# Fitting a minibinder to CheW

A phenylalanine in a long loop stands out at this site on CheW, a bacterial chemotaxis protein, here from Comamonadaceae. Hydrophobic strand residues and several charged side chains share the surface.

Target sequence: MNNTGSASPTPSTTPPREYLSFQLGSVEYGIDILKVQEIRGFETSTRMFNAPPYVLGVLNMRGVIVPILDMRLKFEMAEVAYNSQTVTIVLNVANRVVGMVVDAVQDVVAIQAADVKPAPDFNGAVNTQHIIGIATVEQTEQQRMLVLLDIEKLMSSADMGLVADANV

Starting 80-residue minibinder: MSISKKEMIIMAFIGLEKTAEKIVALIINGKLSDEDIEELYRLFKRIYDGKYGAEDKEESKDELKKLVEKILEEVEKENQ

The predicted pose of the binder on its target:
């Protein structure tokens, strides 16, 4: 049919990506659902000595030792609670399995690349390499703002403390 | 698609990884005055604009911290 080949000026041909939505404080974030291995209720981990404060420790998950990071502590948030809504998101990123503790998990949201407002370049004064951008999602006549994170870049950062970083 | 002043401020705070959770919440919920948005925006631009030196950037970071503290104190008084 004649309208599909000639009428499609497509600056973006990327299909929408699906993001797992989660809460850290008052901000809703999104990460690529394909990086999520599983979602578990919070469990007390085995502490690691000499780890950064945001590294809570490790959990043994069916024989695999998984480091557990608390993102509220990484972001130095004022209120950090461990309750029935607290969730560990198990990620497969940076060629390893990592647990990420957050306040709550919401849902999975499909977001078109064209609807993402990308993070500006702050000329090194602010590190935003792990921030994809902001997307506004309309759902049932309500708007939700999600901050989309590049979880691979976040977890691969030397600042995560799972990788030695002498330059900090 | 252009980024708003609010969106820039939000991403700047998140990029610092020392998120002022309450101030970001005020921005998201539309509770921060236009004057405070303009002041936050101006300070962040001074911090990242390439024409300002390291000393000016440090002064702007200090002013930013003081402004955040002032805003949060005002909000706490209103919420009691």
């Amino acid at each position: 049919m004649n309208n599909t080949g000639s009428a499609s000026p497509t600056p973006s041909t990327t299909p929408p990506r699906e993001y797992l939505s989660f809460q850290l404080g008052s901000v809703e974030y999104g990460i690529d659902i394909l990086k999520v291995q599983e979602i578990r209720g919070f469990e007390t981990s085995t502490r690691m000595f000499n780890a950064p404060p945001y590294v809570l420790g490790v959990l043994n998950m069916r024989g695999v030792i998984v480091p557990i990071l608390d993102m509220r502590l990484k972001f130095e948030m004022a209120e950090v609670a461990y309750n029935s809504q607290t969730v560990t998101i198990v990620l497969n990123v940076a060629n390893r399995v990592v647990g990420m503790v957050v306040d709550a998990v919401q849902d999975v949201v499909a977001i078109q690349a064209a609807d993402v407002k990308p993070a500006p370049d702050f000329n090194g004064a602010v590190n935003t390499q792990h921030i994809i951008g902001i997307a506004t999602v309309e759902q049932t006549e309500q708007q939700r703002m999600l901050v989309l994170l590049d979880i691979e870049k976040l977890m691969s950062s030397a600042d995560m403390g799972l990788v030695a970083d002498a330059n900090v | 698609m252009s980024i708003s002043k609010k969106e820039m401020i939000i991403m700047a705070f998140i990029g610092l990884e020392k998120t002022a959770e309450k101030i970001v919440a005020l921005i998201i919920n539309g509770k921060l005055s236009d004057e405070d948005i303009e002041e936050l925006y101006r300070l962040f631009k001074r911090i990242y604009d390439g024409k300002y030196g390291a000393e000016d950037k440090e002064e702007s970071k200090d002013e930013l911290k003081k402004l955040v503290e002032k805003i949060l104190e005002e909000v706490e008084k209103e919420n009691q």

Every verdict on binding comes from computed assessments of predicted structures, with nothing measured. Each mutant is made from the parent, the best design so far, and compared with it. Substitutions are always in the binder.

## 1. E7L + A25L

What happens when E7L + A25L puts leucines into helices 1 and 2?

Predicted affinity is far lower. In the parent, E7 lies against target I134 and forms a salt bridge with target K117, while A25 grazes target S26. The mutant cannot be placed reliably. Losing the charge pair is a plausible cause, but neither substitution is tested alone.

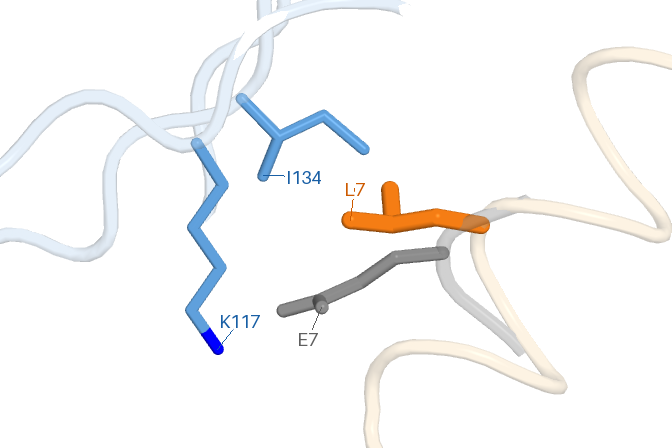
E7L overlaid on the parent's pose near target K117 and I134, with the old side chain gray, the new one orange and target residues blue. Throughout, dashed lines are the polar contacts of just the one model drawn; the text counts only contacts that most of the models share.

## 2. M11I + V75A

How does M11I + V75A, in helices 1 and 4, compare?

Computed binding is essentially unchanged, and the parent stays. I11 keeps methionine's contacts with target A119, P120, I131 and I134 but drops P118 and G133, suggesting that this patch accepts another hydrophobic shape. Neither residue at position 75 consistently reaches CheW.

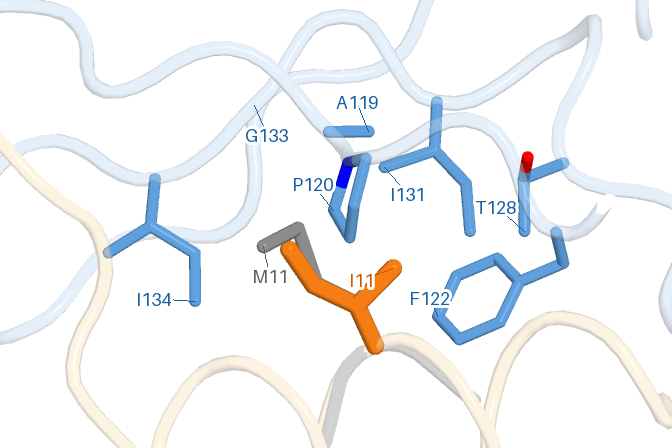
M11I among target A119, P120, I131 and I134.

## 3. Y48Q

What follows when Y48Q trades a ring for an amide in helix 3?

The modelled interface improves greatly, and this mutant becomes the parent. Like tyrosine, Q48 rests against target F122, the loop phenylalanine. It adds a hydrogen bond to the backbone of target D121, and its own backbone bonds to target N123. A slimmer, flexible polar side chain may fit the loop better.

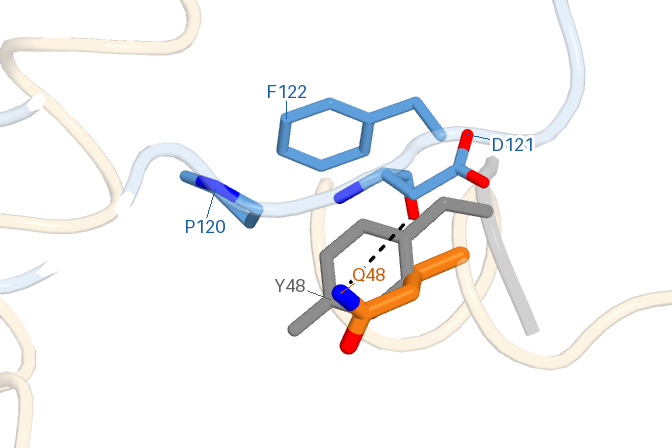
Y48Q near target P120, D121 and F122, with the old binder overlaid on the new pose.

## 4. F44D

How does F44D, one helical turn away, fare?

Computed binding goes down sharply. F44 meets target F122 in the parent, whereas the mutant has no dependable bound arrangement. Aspartate probably removes a hydrophobic contact and adds a charge that is costly to bury.

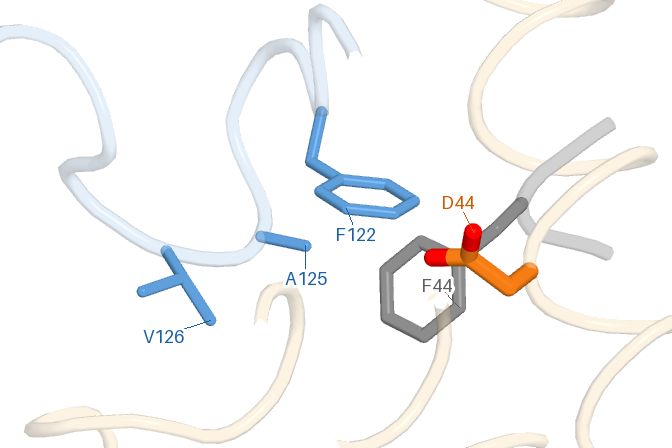
F44D beside target F122, A125 and V126.

## 5. I3G

What does I3G do in the binder's opening loop?

It is expected to reduce affinity. I3 lies against target K117 and P120, while glycine makes no lasting contact. A side chain seems necessary to cover their nonpolar carbons.

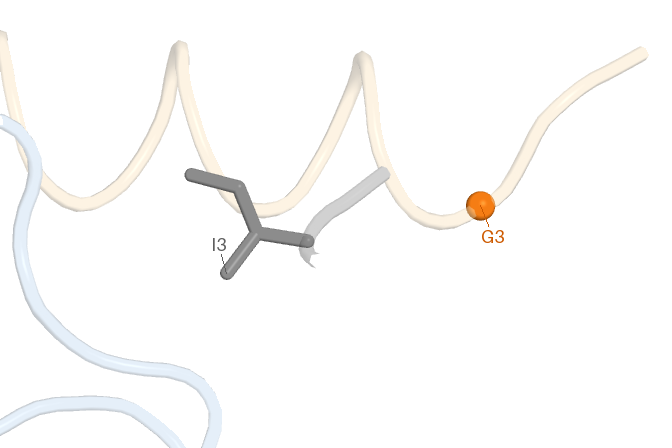
I3G, with the old binder overlaid on the new pose and no target residue close enough to draw.

## 6. L16S

Does L16S, at the end of helix 1, make a difference?

Predicted affinity is about the same, so the parent stays. Leucine contacts target V126 and V168, whereas serine only brushes V126. These hydrophobic contacts apparently contribute little.

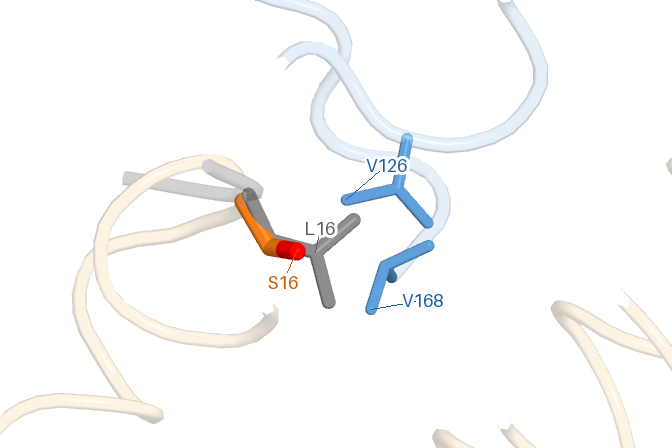
L16S near target V126 and V168.

## 7. E7A + K18M

What comes of removing two charges with E7A + K18M?

The modelled interface deteriorates badly. The salt bridges from E7 to target K117 and from loop residue K18 to target E76 disappear. A7 only skims target K117 and I134, and M18 finds no stable partner. Charge pairing probably matters, though each substitution's share is unknown.

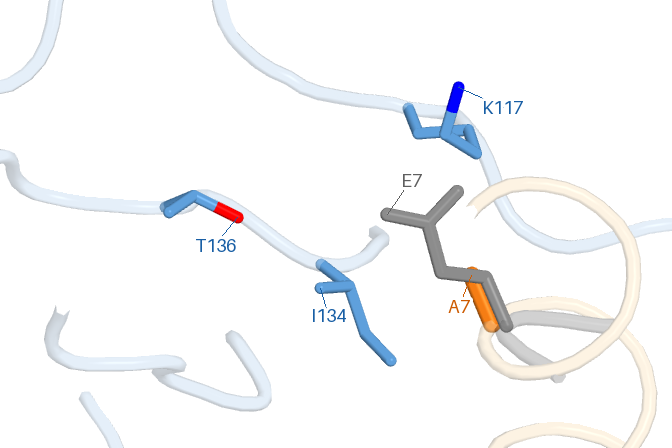
E7A beside target K117, I134 and T136.

## 8. I3L + K61M

How does I3L + K61M, in the opening loop and helix 4, turn out?

Computed binding goes up, and both substitutions join Y48Q in the parent. L3 keeps isoleucine's contacts with target K117 and P120, and the backbone of binder S2 gains a hydrogen bond to that lysine. Position 61 exchanges contact with target V168 for a light touch on A125 and V126. Leucine may seat the loop better, but neither substitution can be credited alone.

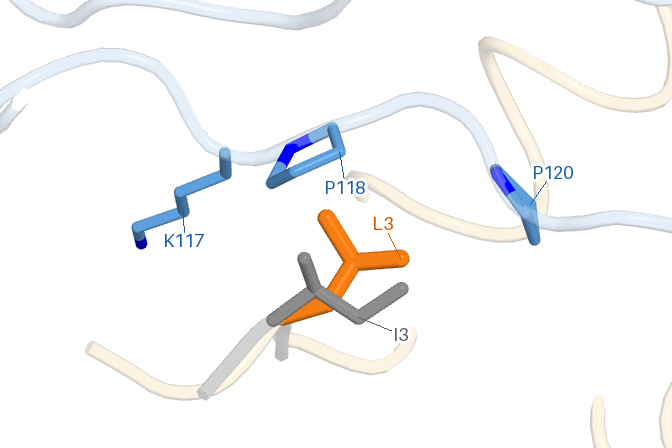
I3L beside target K117, P118 and P120.

## 9. G15N + I47F

What is the effect of G15N + I47F, in helices 1 and 3?

Predicted affinity is much lower. G15 lightly touches the target loop from V126 to I131, and N15 grazes only N127 and I131. F47 keeps isoleucine's contact with target F122, adding A125 and a backbone hydrogen bond to N123. Elsewhere, binder M8, E17 and E21 lose interactions, so added bulk at either position may shift the binder.

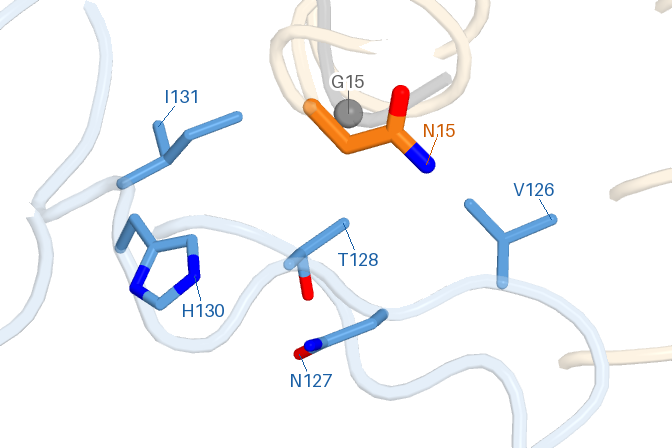
G15N facing target V126, N127, T128, H130 and I131.

## 10. I10F

What if I10F places an aromatic ring on helix 1?

Computed binding goes down. I10 contacts target M145, and F10 also reaches I134 and V147. Although binder E21 gains a hydrogen bond, S2 loses one, and binder M11 and I14 part from target I131 and Y29, respectively. The ring seems to gain contact at its neighbours' expense.

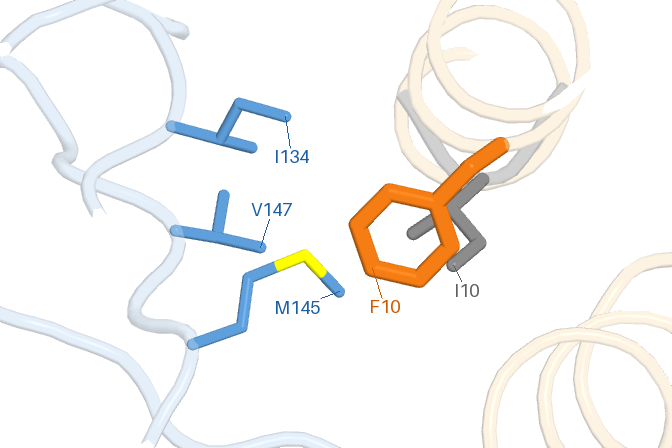
I10F against target I134, M145 and V147.

## 11. M11I + Q48Y

Where does M11I + Q48Y stand against the parent?

Its predicted affinity is lower. I11 loses target G133. Y48 spreads over target P120, D121 and F122 but lacks Q48's backbone bond to N123, and binder S2 also loses its bond. Since M11I makes little difference in mutant 2, tyrosine is the likelier cause.

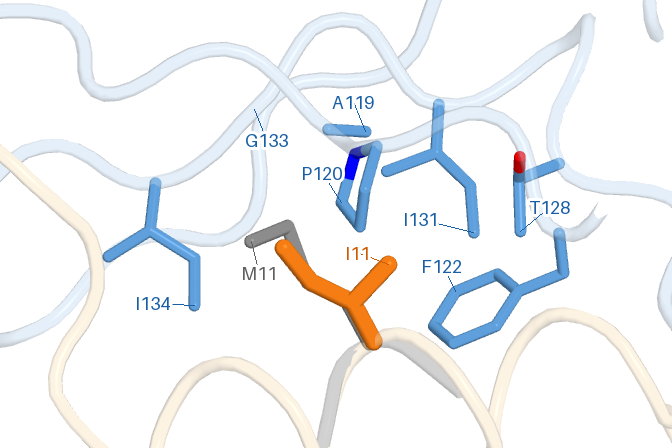
M11I near target A119, P120, I131, G133 and I134.

## 12. Q48Y

What does Q48Y do by itself?

It is expected to reduce affinity greatly, mirroring mutant 3. Tyrosine adds contacts with target P120 and D121, while binder E21 loses its hydrogen bond to target S26. The contact with target F122 and the bond to N123 survive, so glutamine's advantage probably lies in side-chain fit. The contacts do not explain why mutant 11 suffers less.

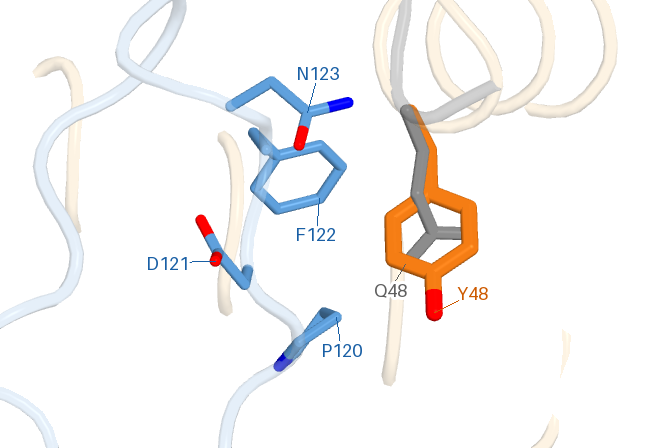
Q48Y beside target P120, D121, F122 and N123.

## 13. M8L + A25I

How do the branched side chains of M8L + A25I, in helices 1 and 2, perform?

The modelled interface deteriorates. M8 spans target P120 and F122, but L8 reaches only F122. I25 presses closer to target S26, which loses its hydrogen bond with binder E21. Shorter reach at position 8 or crowding at 25 could be responsible.

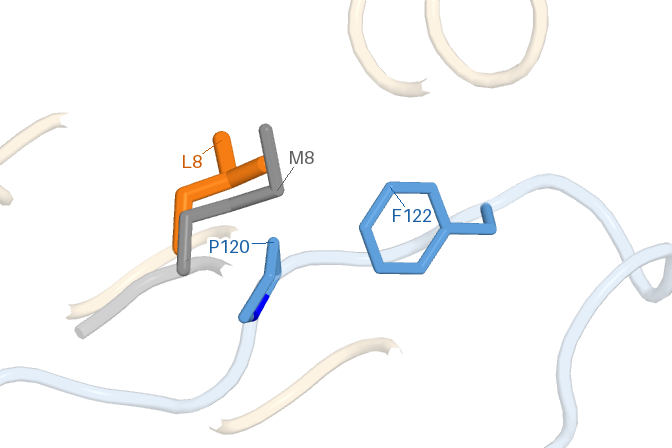
M8L next to target P120 and F122.

## 14. A12L + Q48Y

What results from A12L + Q48Y, in helices 1 and 3?

Computed binding goes down steeply. L12 keeps alanine's contact with target F122 and adds V126, and Y48 retains glutamine's partners. However, binder M8 and M11 both lose target P120. Q48Y alone causes a large drop, so leucine's own effect is unresolved.

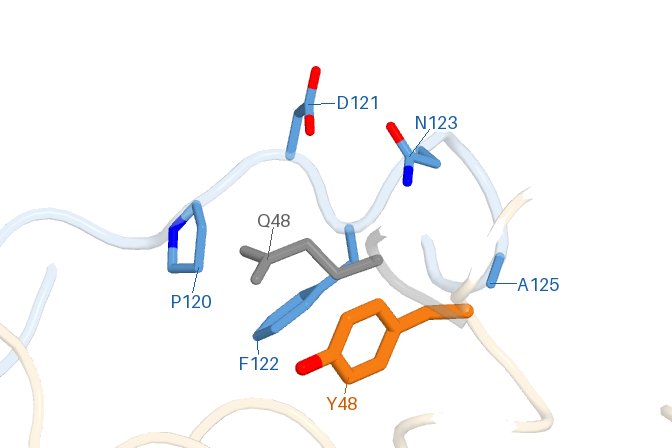
Q48Y near target P120, D121, F122, N123 and A125.

## 15. G15V

What happens when G15V adds a hydrophobic side chain to helix 1?

Predicted affinity is far lower. Valine sits against target V126, T128 and I131, which glycine only brushes. Binder M11 gains target V147, but binder S2, M8 and I14 lose their interactions with target K117, P120 and I131, respectively. Together with mutant 9, this suggests that glycine lets the helix approach the loop closely.

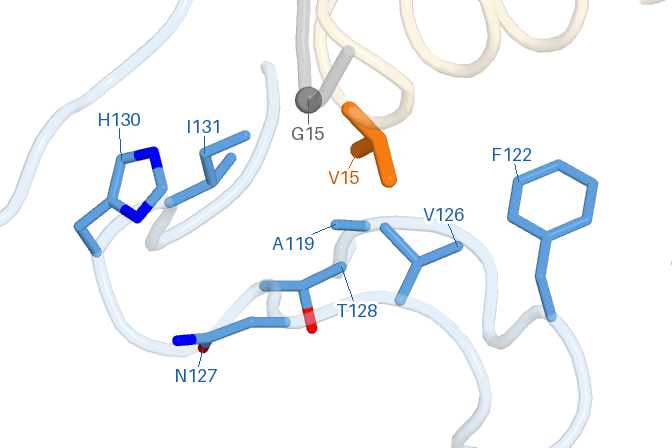
G15V facing target V126, T128 and I131.

## What CheW wants from a binder

The best design is mutant 8, carrying I3L + Y48Q + K61M, with far higher predicted affinity than the start.

Final sequence: MSLSKKEMIIMAFIGLEKTAEKIVALIINGKLSDEDIEELYRLFKRIQDGKYGAEDKEESMDELKKLVEKILEEVEKENQ

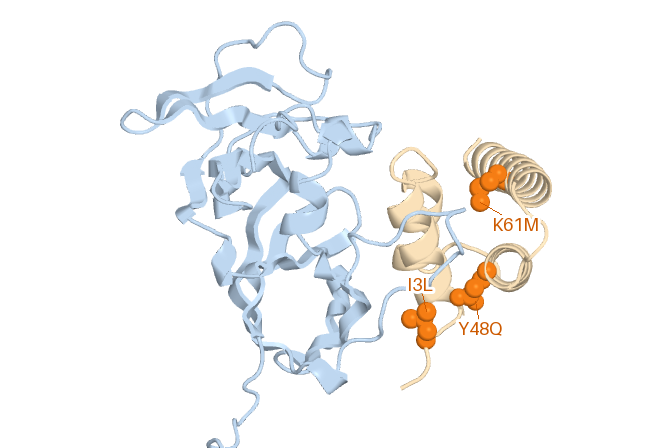
The final complex, with CheW pale blue, the binder pale orange and side chains that differ from the start as orange spheres.

The predictions favor surrounding target F122 with nonpolar binder residues M8, A12, F44 and I47, alongside glutamine at position 48. Toward the target's strands, they favor medium-sized hydrophobic side chains, as at binder I10, M11 and I14. Binder L3 covers target K117 and P120, while G15 appears to leave room for the target loop. Acidic binder E7 and basic K18 pair with target K117 and E76, although evidence for their value comes only from combined substitutions.

The predictions tolerate serine at binder position 16 but disfavor glycine at 3, phenylalanine at 10, bulk at 15, aspartate at 44 and tyrosine at 48. A larger side chain can touch more of CheW and still leave the modelled interface poorer overall.